# Side-chain edits in a minibinder against Entamoeba putative calmodulin

Target, a putative calmodulin from Entamoeba: MQEHSEDLKESFLLFDGDGDGYLTLNEFESLVRVLGVVMETSAIANTYNSNSKVRGMSYELFISCFPQLKTKSFNKDEIKNAINVLDKDKKGFIPAIELRRILSTIGDNMEQKEITDLFVFMGIDEQGVVKVDDFINQLMGVFK

Starting binder: SGESSAERVARLRQRMYGLSRLKYMLIKLNMEFVRIIREEGGEDADEQIEKVTQVFDAFIANTQFIYLLAAAAVANN

Modelled complex:
């Protein structure tokens, strides 16, 4: 699960848009999110600002702060605990028809076609359920 | 691979559309979570709202970022 330093260097170079050896804040945020960090934007920015230099974030600085950043990232158990406030009955799933109802009625209305397209995108069966664990894993995997 | 440039652009645009819809879903779910927590009115409601919102904001930001990567790939194609 832990990336090798060669893989991290390759990833760093991919996001270094100017090729000058330093990441901007936006490039740093992009990189850490692709590497699987689930964290608020402000927390990522604080890490960048606390560790970067005037020219930006070098690879050496990135390597020195990235392990610390990963330990602060939301993990699956923390995400599940935050979401469990809605699962009072401890069922661990939401029926797809109930999810469609929520999306149709809260805030700006999503059109029924838009919801259908989203379900196809996420692999949600209209006649089934969305298991909370599967939903969380899918959201965490979107950034691979 | 065997994917033409036009096929790659179409695939990326479909991914962008799906990510855009996922972002809207995450925003709406956060609103529903907040509404339910406030309606219950527990002593720790403000703390629960903060934790839930932090989680959803992180997922929303990640989803928007992947959308922008796909958009950049389309623009450079």
């Amino acid at each position: 699960m832990q990336e090798h330093s060669e893989d991290l260097k390759e990833s760093f170079l991919l996001f270094d848009g100017d090729g000058d050896g330093y990441l901007t804040l936006n490039e740093f945020e992009s990189l850490v999110r692709v590497l699987g960090v689930v964290m608020e934007t402000s927390a990522i920015a604080n890490t960048y600002n606390s560790n970067s230099k005037v020219r930006g974030m070098s690879y050496e600085l990135f390597i020195s702060c990235f392990p610390q950043l990963k330990t602060k990232s939301f993990n699956k158990d923390e995400i599940k605990n935050a979401i469990n406030v809605l699962d009072k009955d401890k069922k661990g799933f939401i029926p797809a028809i109930e999810l469609r109802r929520i999306l149709s009625t809260i805030g700006d209305n999503m059109e029924q076609k838009e919801i259908t397209d989203l379900f196809v995108f996420m692999g949600i069966d209209e006649q089934g359920v969305v298991k909370v664990d599967d939903f969380i894993n899918q959201l965490m995997g979107v950034f691979k | 691979s065997g994917e033409s440039s036009a096929e790659r652009v179409a695939r990326l645009r479909q991914r962008m559309y799906g990510l855009s819809r996922l972002k809207y879903m995450l925003i709406k779910l956060n609103m529903e979570f907040v509404r339910i927590i406030r309606e219950e009115g527990g002593e720790d409601a403000d703390e629960q709202i903060e934790k839930v919102t932090q989680v959803f904001d992180a997922f929303i930001a990640n989803t928007q970022f992947i959308y922008l990567l796909a958009a950049a790939a389309v623009a450079n194609n």

Every structure and change in binding here comes from computation, not measurement.

## Trial 1: phenylalanine 59 to leucine

Changing phenylalanine 59 to leucine, in the binder's second helix, gives a far better predicted binder. Leucine keeps the ring's contacts with the target's Ile79, Leu139 and Phe143 but gives up Val38 and Met140. A smaller hydrophobic side chain may let the helix settle more comfortably against this nonpolar patch. This variant becomes the baseline.

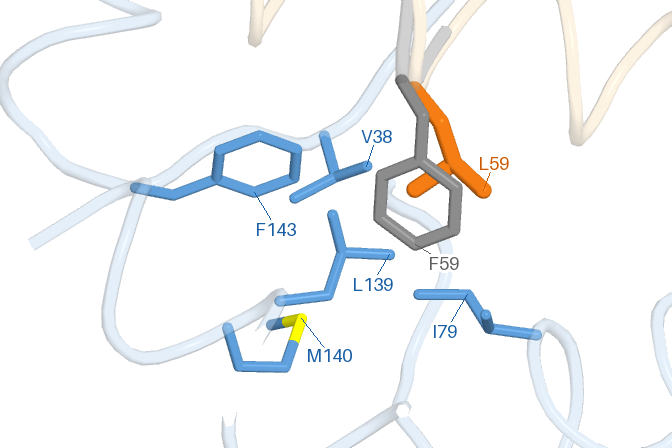
Phenylalanine 59 (gray, old) to leucine (orange, new), with target residues including Ile79, Leu139 and Phe143 in blue. Only one of the repeated predictions is pictured each time, with dashes for its possible hydrogen bonds; some don't hold up in repeat predictions, and the text doesn't count them.

## Trial 2: tyrosine 24 to arginine

With tyrosine 24 changed to arginine in the first helix, the design is a better predicted binder. Tyrosine only rests against the target's Met110. Arginine keeps that contact and adds a salt bridge to Glu114 and a hydrogen bond to the Asn109 backbone, which probably explain the gain. The edit is carried forward.

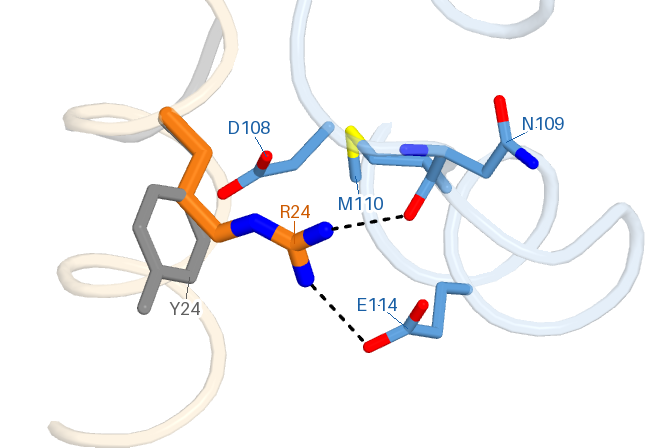
Tyrosine 24 to arginine, beside the target's Asn109, Met110 and Glu114.

## Trial 3: arginine 24 to phenylalanine

Taking the new arginine 24 to phenylalanine makes a poorer predicted binder. The ring still meets the target's Met110 but cannot form the polar links to Asn109 and Glu114. Both aromatics trail arginine, suggesting that this site rewards more than packing. Arg24 stays.

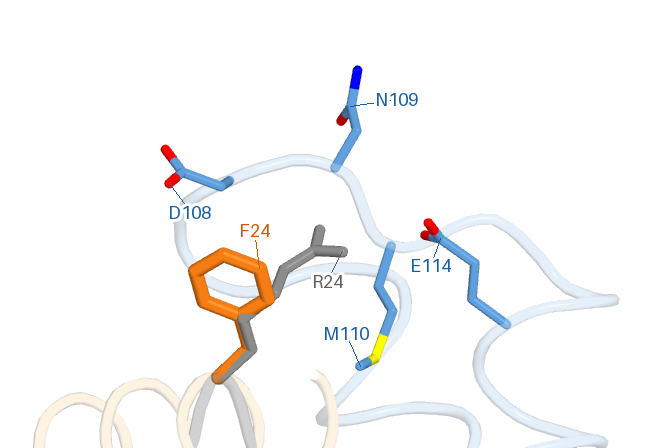
Arginine 24 to phenylalanine, with the target's Asn109, Met110 and Glu114.

## Trial 4: arginine 15 to phenylalanine

Editing arginine 15 to phenylalanine, earlier in the first helix, yields a far poorer predicted binder. A hydrogen bond to the backbone of the target's Val142 is traded for packing against Phe121. The aromatic contact apparently cannot replace that polar anchor, and the baseline stands.

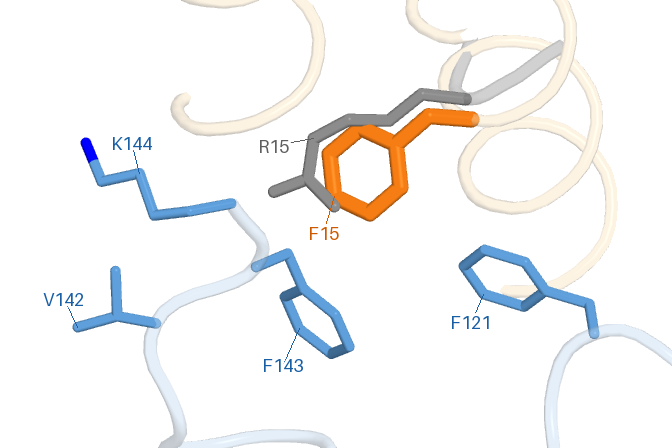
Arginine 15 to phenylalanine, near the target's Phe121 and Val142.

## Trial 5: asparagine 62 to phenylalanine

The design is a far poorer predicted binder when asparagine 62, in the second helix, goes to phenylalanine. Asparagine hydrogen-bonds to the target's Arg33 and the Val37 backbone while touching Val38 and Phe143. The variant cannot be placed reliably, so lost hydrogen bonds and excess bulk are only likely causes. Asn62 is retained.

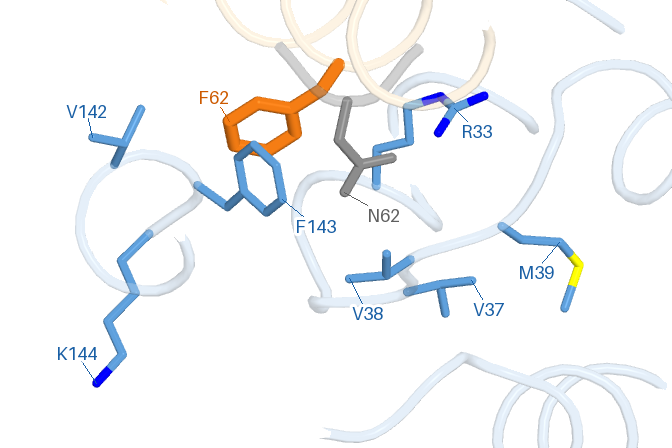
Asparagine 62 to phenylalanine, overlaid on the baseline pose beside the target's Arg33, Val37 and Phe143.

## Trial 6: alanine 58 to methionine

A far poorer predicted binder results from changing alanine 58 to methionine in the second helix. Alanine tucks against the target's loop residues Val38, Met39 and Phe74. Methionine keeps only Val38 and reaches Ile79, while the binder shifts and its Glu32 loses a salt bridge to the target's Arg101. The space seems too tight for a long side chain, and the edit is dropped.

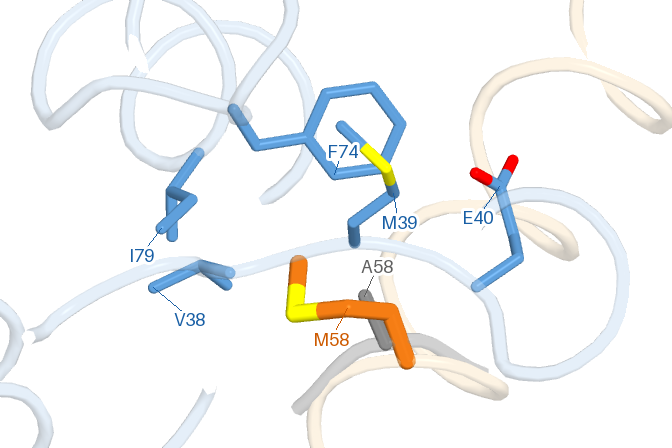
Alanine 58 to methionine, among the target's Val38, Met39, Phe74 and Ile79.

## Trial 7: leucine 29 to lysine

Switching leucine 29 to lysine in the first helix leaves a far poorer predicted binder. Leucine lies against the target's Ile102, whereas the variant has no dependable pose. Burying a charge in hydrophobic surroundings is the probable cost. The baseline keeps leucine.

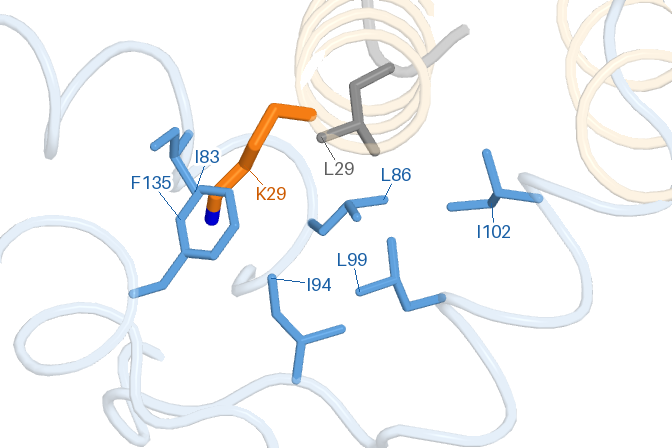
Leucine 29 to lysine, superimposed on the baseline pose near the target's Leu86, Ile102 and Phe135.

## Trial 8: alanine 58 to phenylalanine

Changing alanine 58 to phenylalanine produces a far poorer predicted binder. The ring meets the target's Gly36, Val38 and Ile79 but leaves Met39 and Phe74. As with methionine, the binder moves and sheds first-helix contacts, again suggesting crowding. Alanine remains.

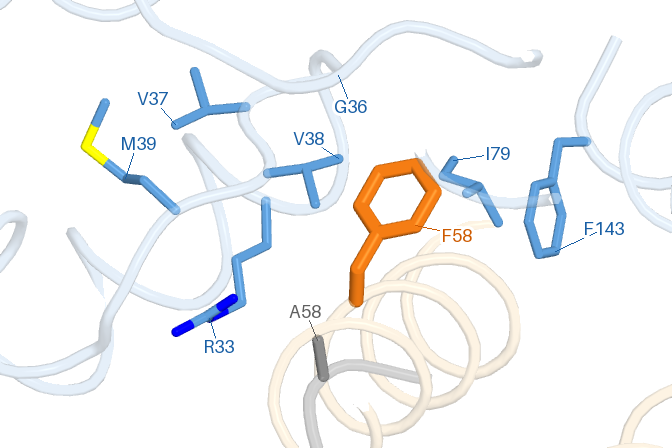
Alanine 58 to phenylalanine, with the target's Gly36, Val38 and Ile79.

## Trial 9: valine 55 to leucine

With valine 55 edited to leucine in the second helix, the variant is a far poorer predicted binder. Valine fits among the target's Phe74, Ile79 and Ala82, but with leucine the binder's placement is uncertain. Both are hydrophobic, so size or branching probably matters. Val55 stays.

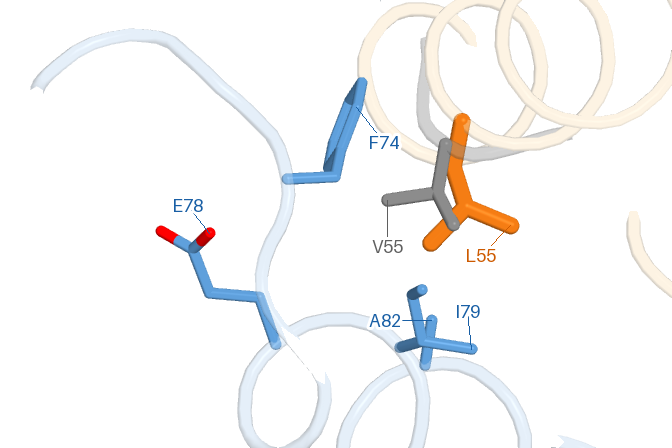
Valine 55 to leucine, beside the target's Phe74, Ile79 and Ala82.

## Trial 10: arginine 21 to tyrosine

Changing arginine 21 to tyrosine in the first helix gives a comparable predicted binder. Tyrosine preserves the packing against the target's Met110, Glu114 and Leu118 and adds Asp117. Elsewhere, the binder's Asp57 comes near the target's similarly charged Glu40. Covering this surface may matter more than carrying a positive charge. The baseline keeps Arg21.

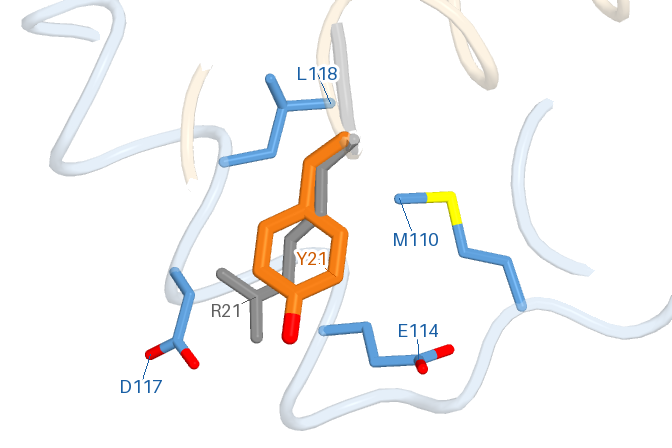
Arginine 21 to tyrosine, with the target's Met110, Glu114, Asp117 and Leu118.

## Trial 11: asparagine 62 to valine

Taking asparagine 62 to valine makes the design a far poorer predicted binder. No trustworthy pose emerges. Valine is close to asparagine in size, yet its side chain, like phenylalanine's, cannot hydrogen-bond to the target's Arg33 or Val37. That points to lost polarity as the shared problem, and the edit is discarded.

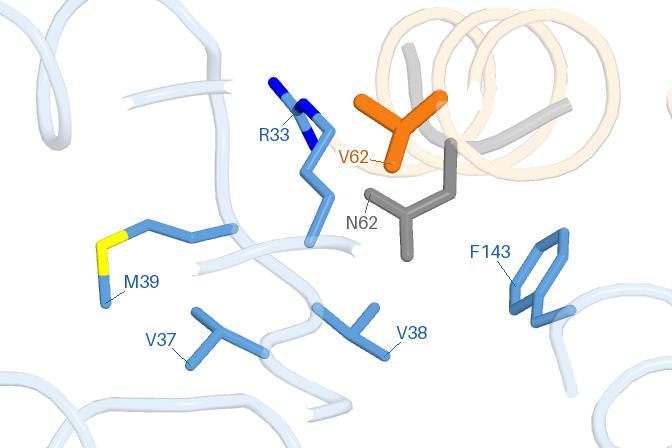
Asparagine 62 to valine, laid over the baseline pose near the target's Arg33, Val37 and Val38.

## Trial 12: arginine 15 to isoleucine

The edit of arginine 15 to isoleucine gives a far poorer predicted binder. Isoleucine loses the hydrogen bond to the target's Val142 and only grazes Phe121, which also loses contact with the binder's Leu22. Little seems to compensate for the missing bond, so arginine stays.

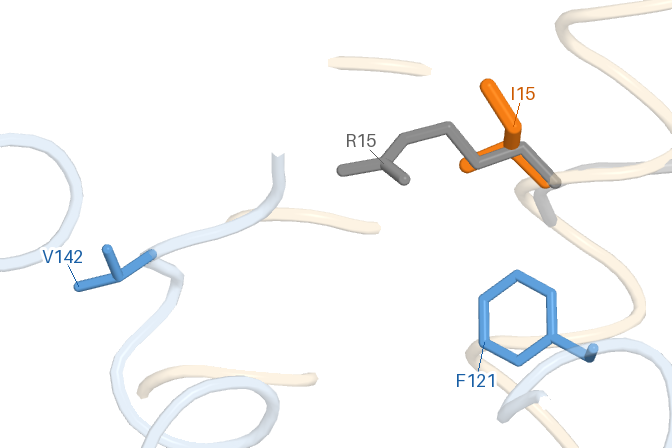
Arginine 15 to isoleucine, near the target's Phe121 and Val142.

## Trial 13: valine 52 to methionine

When valine 52 in the second helix goes to methionine, the result is a far poorer predicted binder. Valine sits against the target's Ala82. A longer side chain might hold the facing helices apart, though the variant's pose is too uncertain to show this. The baseline is unchanged.

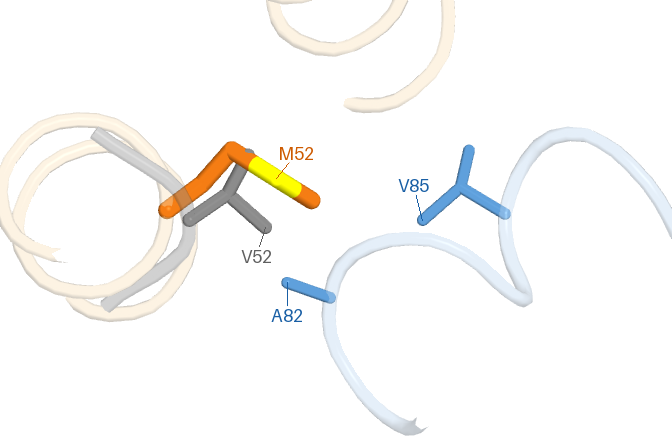
Valine 52 to methionine, beside the target's Ala82 and Val85.

## Trial 14: arginine 15 to glutamate

Changing arginine 15 to glutamate yields a poorer predicted binder. Like isoleucine, glutamate merely brushes the target's Phe121 and loses the bond to Val142. All three replacements lack that bond, a plausible common cause, but the contacts do not explain why glutamate costs less. Arg15 is kept.

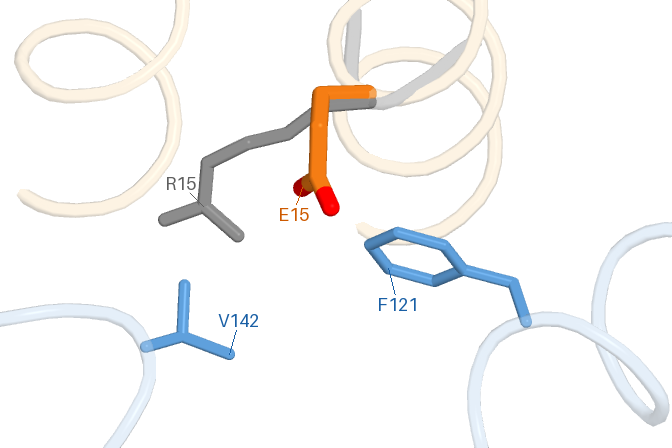
Arginine 15 to glutamate, with the target's Phe121 and Val142.

## Trial 15: methionine 25 to valine

The design becomes a far poorer predicted binder on changing methionine 25 to valine in the first helix. Methionine extends into a pocket lined by the target's Leu99, Leu103, Leu118 and Phe135. Valine reaches only Leu103 and Leu118, probably leaving the pocket underfilled. Methionine remains.

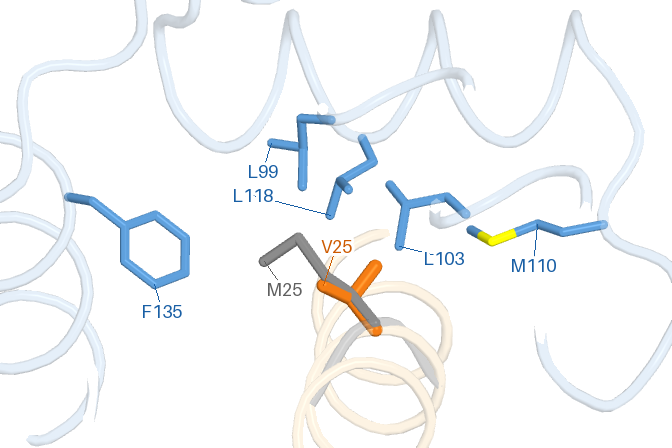
Methionine 25 to valine, among the target's Leu99, Leu103, Leu118 and Phe135.

## Trial 16: alanine 58 to tyrosine

Editing alanine 58 to tyrosine makes a far poorer predicted binder. Tyrosine keeps alanine's partners and adds the target's Phe143, but the binder's Asn62 loses its hydrogen bond to the target's Val37 and its contact with Val38. Every larger residue tried here appears to disturb the surrounding fit, and Ala58 stays.

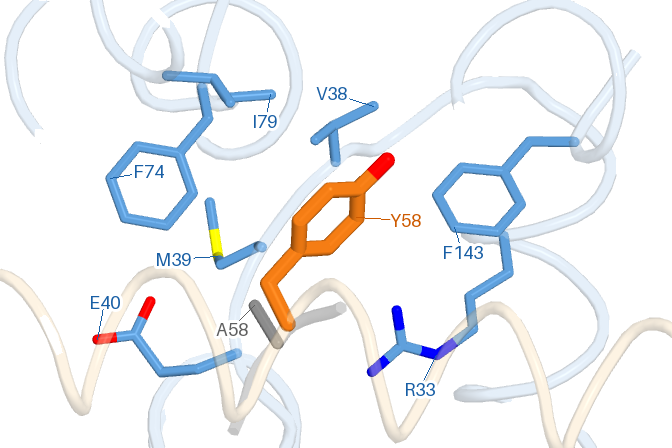
Alanine 58 to tyrosine, with the target's Val38, Met39, Phe74 and Phe143.

## Trial 17: phenylalanine 33 to alanine

Changing phenylalanine 33 to alanine in the first helix produces a better predicted binder. The ring touches the target's Ile83, Val85 and Leu86, while alanine touches only Val85. The binder's Leu29 and Glu32 now meet Leu86, so removing bulk may let the helix sit closer. The gain comes even though the target's Lys88 loses its salt bridge to the binder's Glu40 and now lies near the binder's positive Arg35. This variant becomes the baseline.

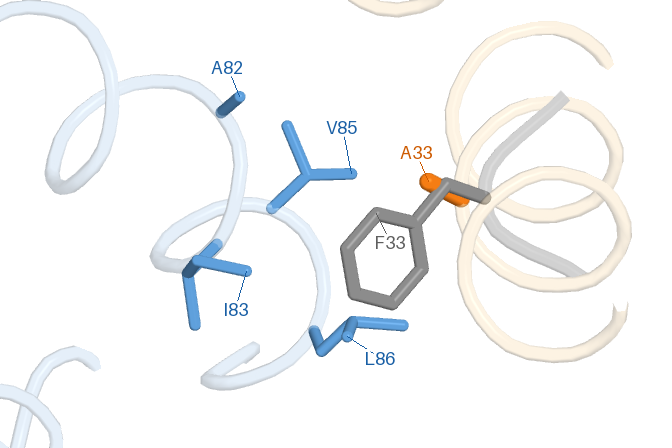
Phenylalanine 33 to alanine, beside the target's Ile83, Val85 and Leu86.

## Trial 18: glutamine 54 to asparagine

With glutamine 54 shortened to asparagine in the second helix, the design is about as good a predicted binder. Either amide rests against the target's Glu40, so the extra length seems unimportant. The binder's Asp57 is no longer close to that acidic residue, without evident benefit. Gln54 stays.

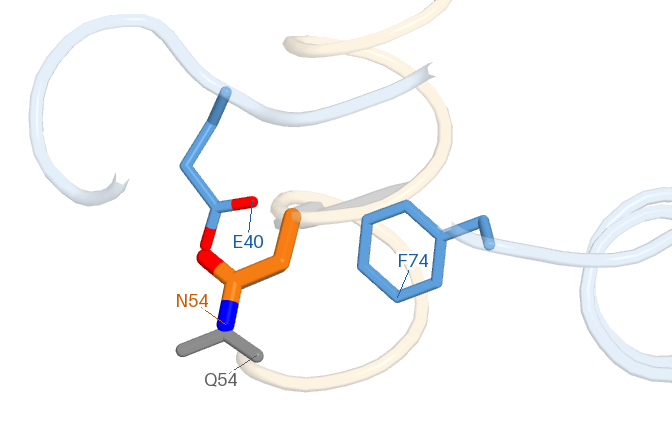
Glutamine 54 to asparagine, near the target's Glu40 and Phe74.

## Trial 19: isoleucine 66 to leucine

Switching isoleucine 66 to leucine in the second helix leaves a roughly equivalent predicted binder. Both contact the target's Phe143, and leucine adds Val142. The site appears to accept either shape, and the baseline keeps isoleucine.

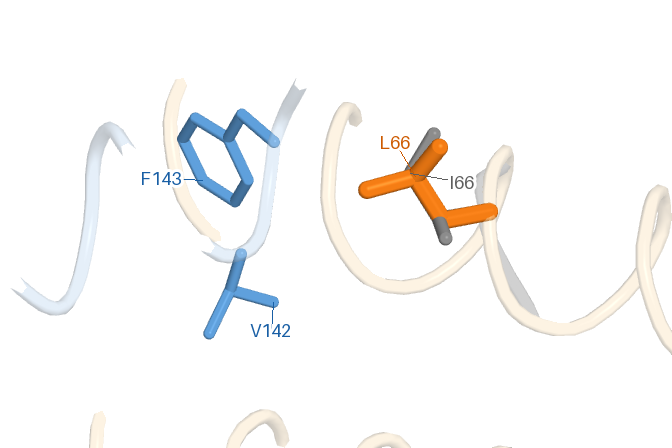
Isoleucine 66 to leucine, beside the target's Val142 and Phe143.

## The design with Arg24, Ala33 and Leu59

The best design combines phenylalanine 59 to leucine, tyrosine 24 to arginine and phenylalanine 33 to alanine. It is a far better predicted binder than the start, with a confidently modelled interface.

Final binder: SGESSAERVARLRQRMYGLSRLKRMLIKLNMEAVRIIREEGGEDADEQIEKVTQVFDALIANTQFIYLLAAAAVANN

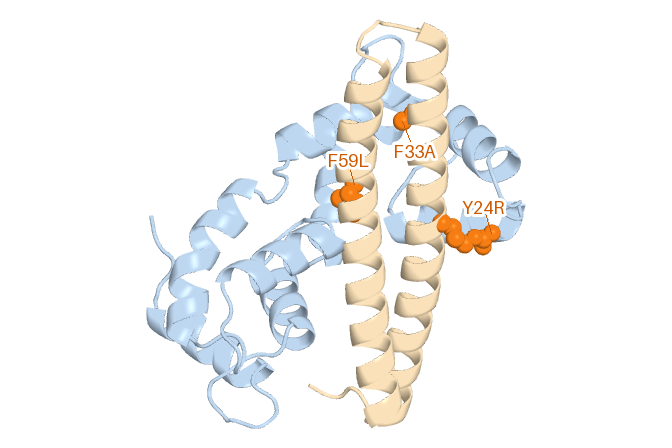
The final complex, with the target pale blue, the binder pale orange and the changed side chains as orange spheres.

## What this target wants from a binder

The predictions favor hydrophobic side chains sized to their sites. On the binder, that means a long Met25 in the pocket, a nonpolar Leu29, compact valines at 52 and 55, and a tiny Ala58. Leu59 and Ala33 are both preferred to phenylalanine, despite touching less of the target.

They also favor specific polar anchors: binder Arg15 to the target's Val142 backbone, Arg24 to the target's Asn109 and Glu114, and Asn62 to the target's Arg33 and Val37. Binder positions 21, 54 and 66 each tolerate the alternative tried.

For predicted binding, avoid replacing those anchors with nonpolar residues, putting an acid at 15 or lysine at 29, shortening Met25, or enlarging positions 52, 55 and 58.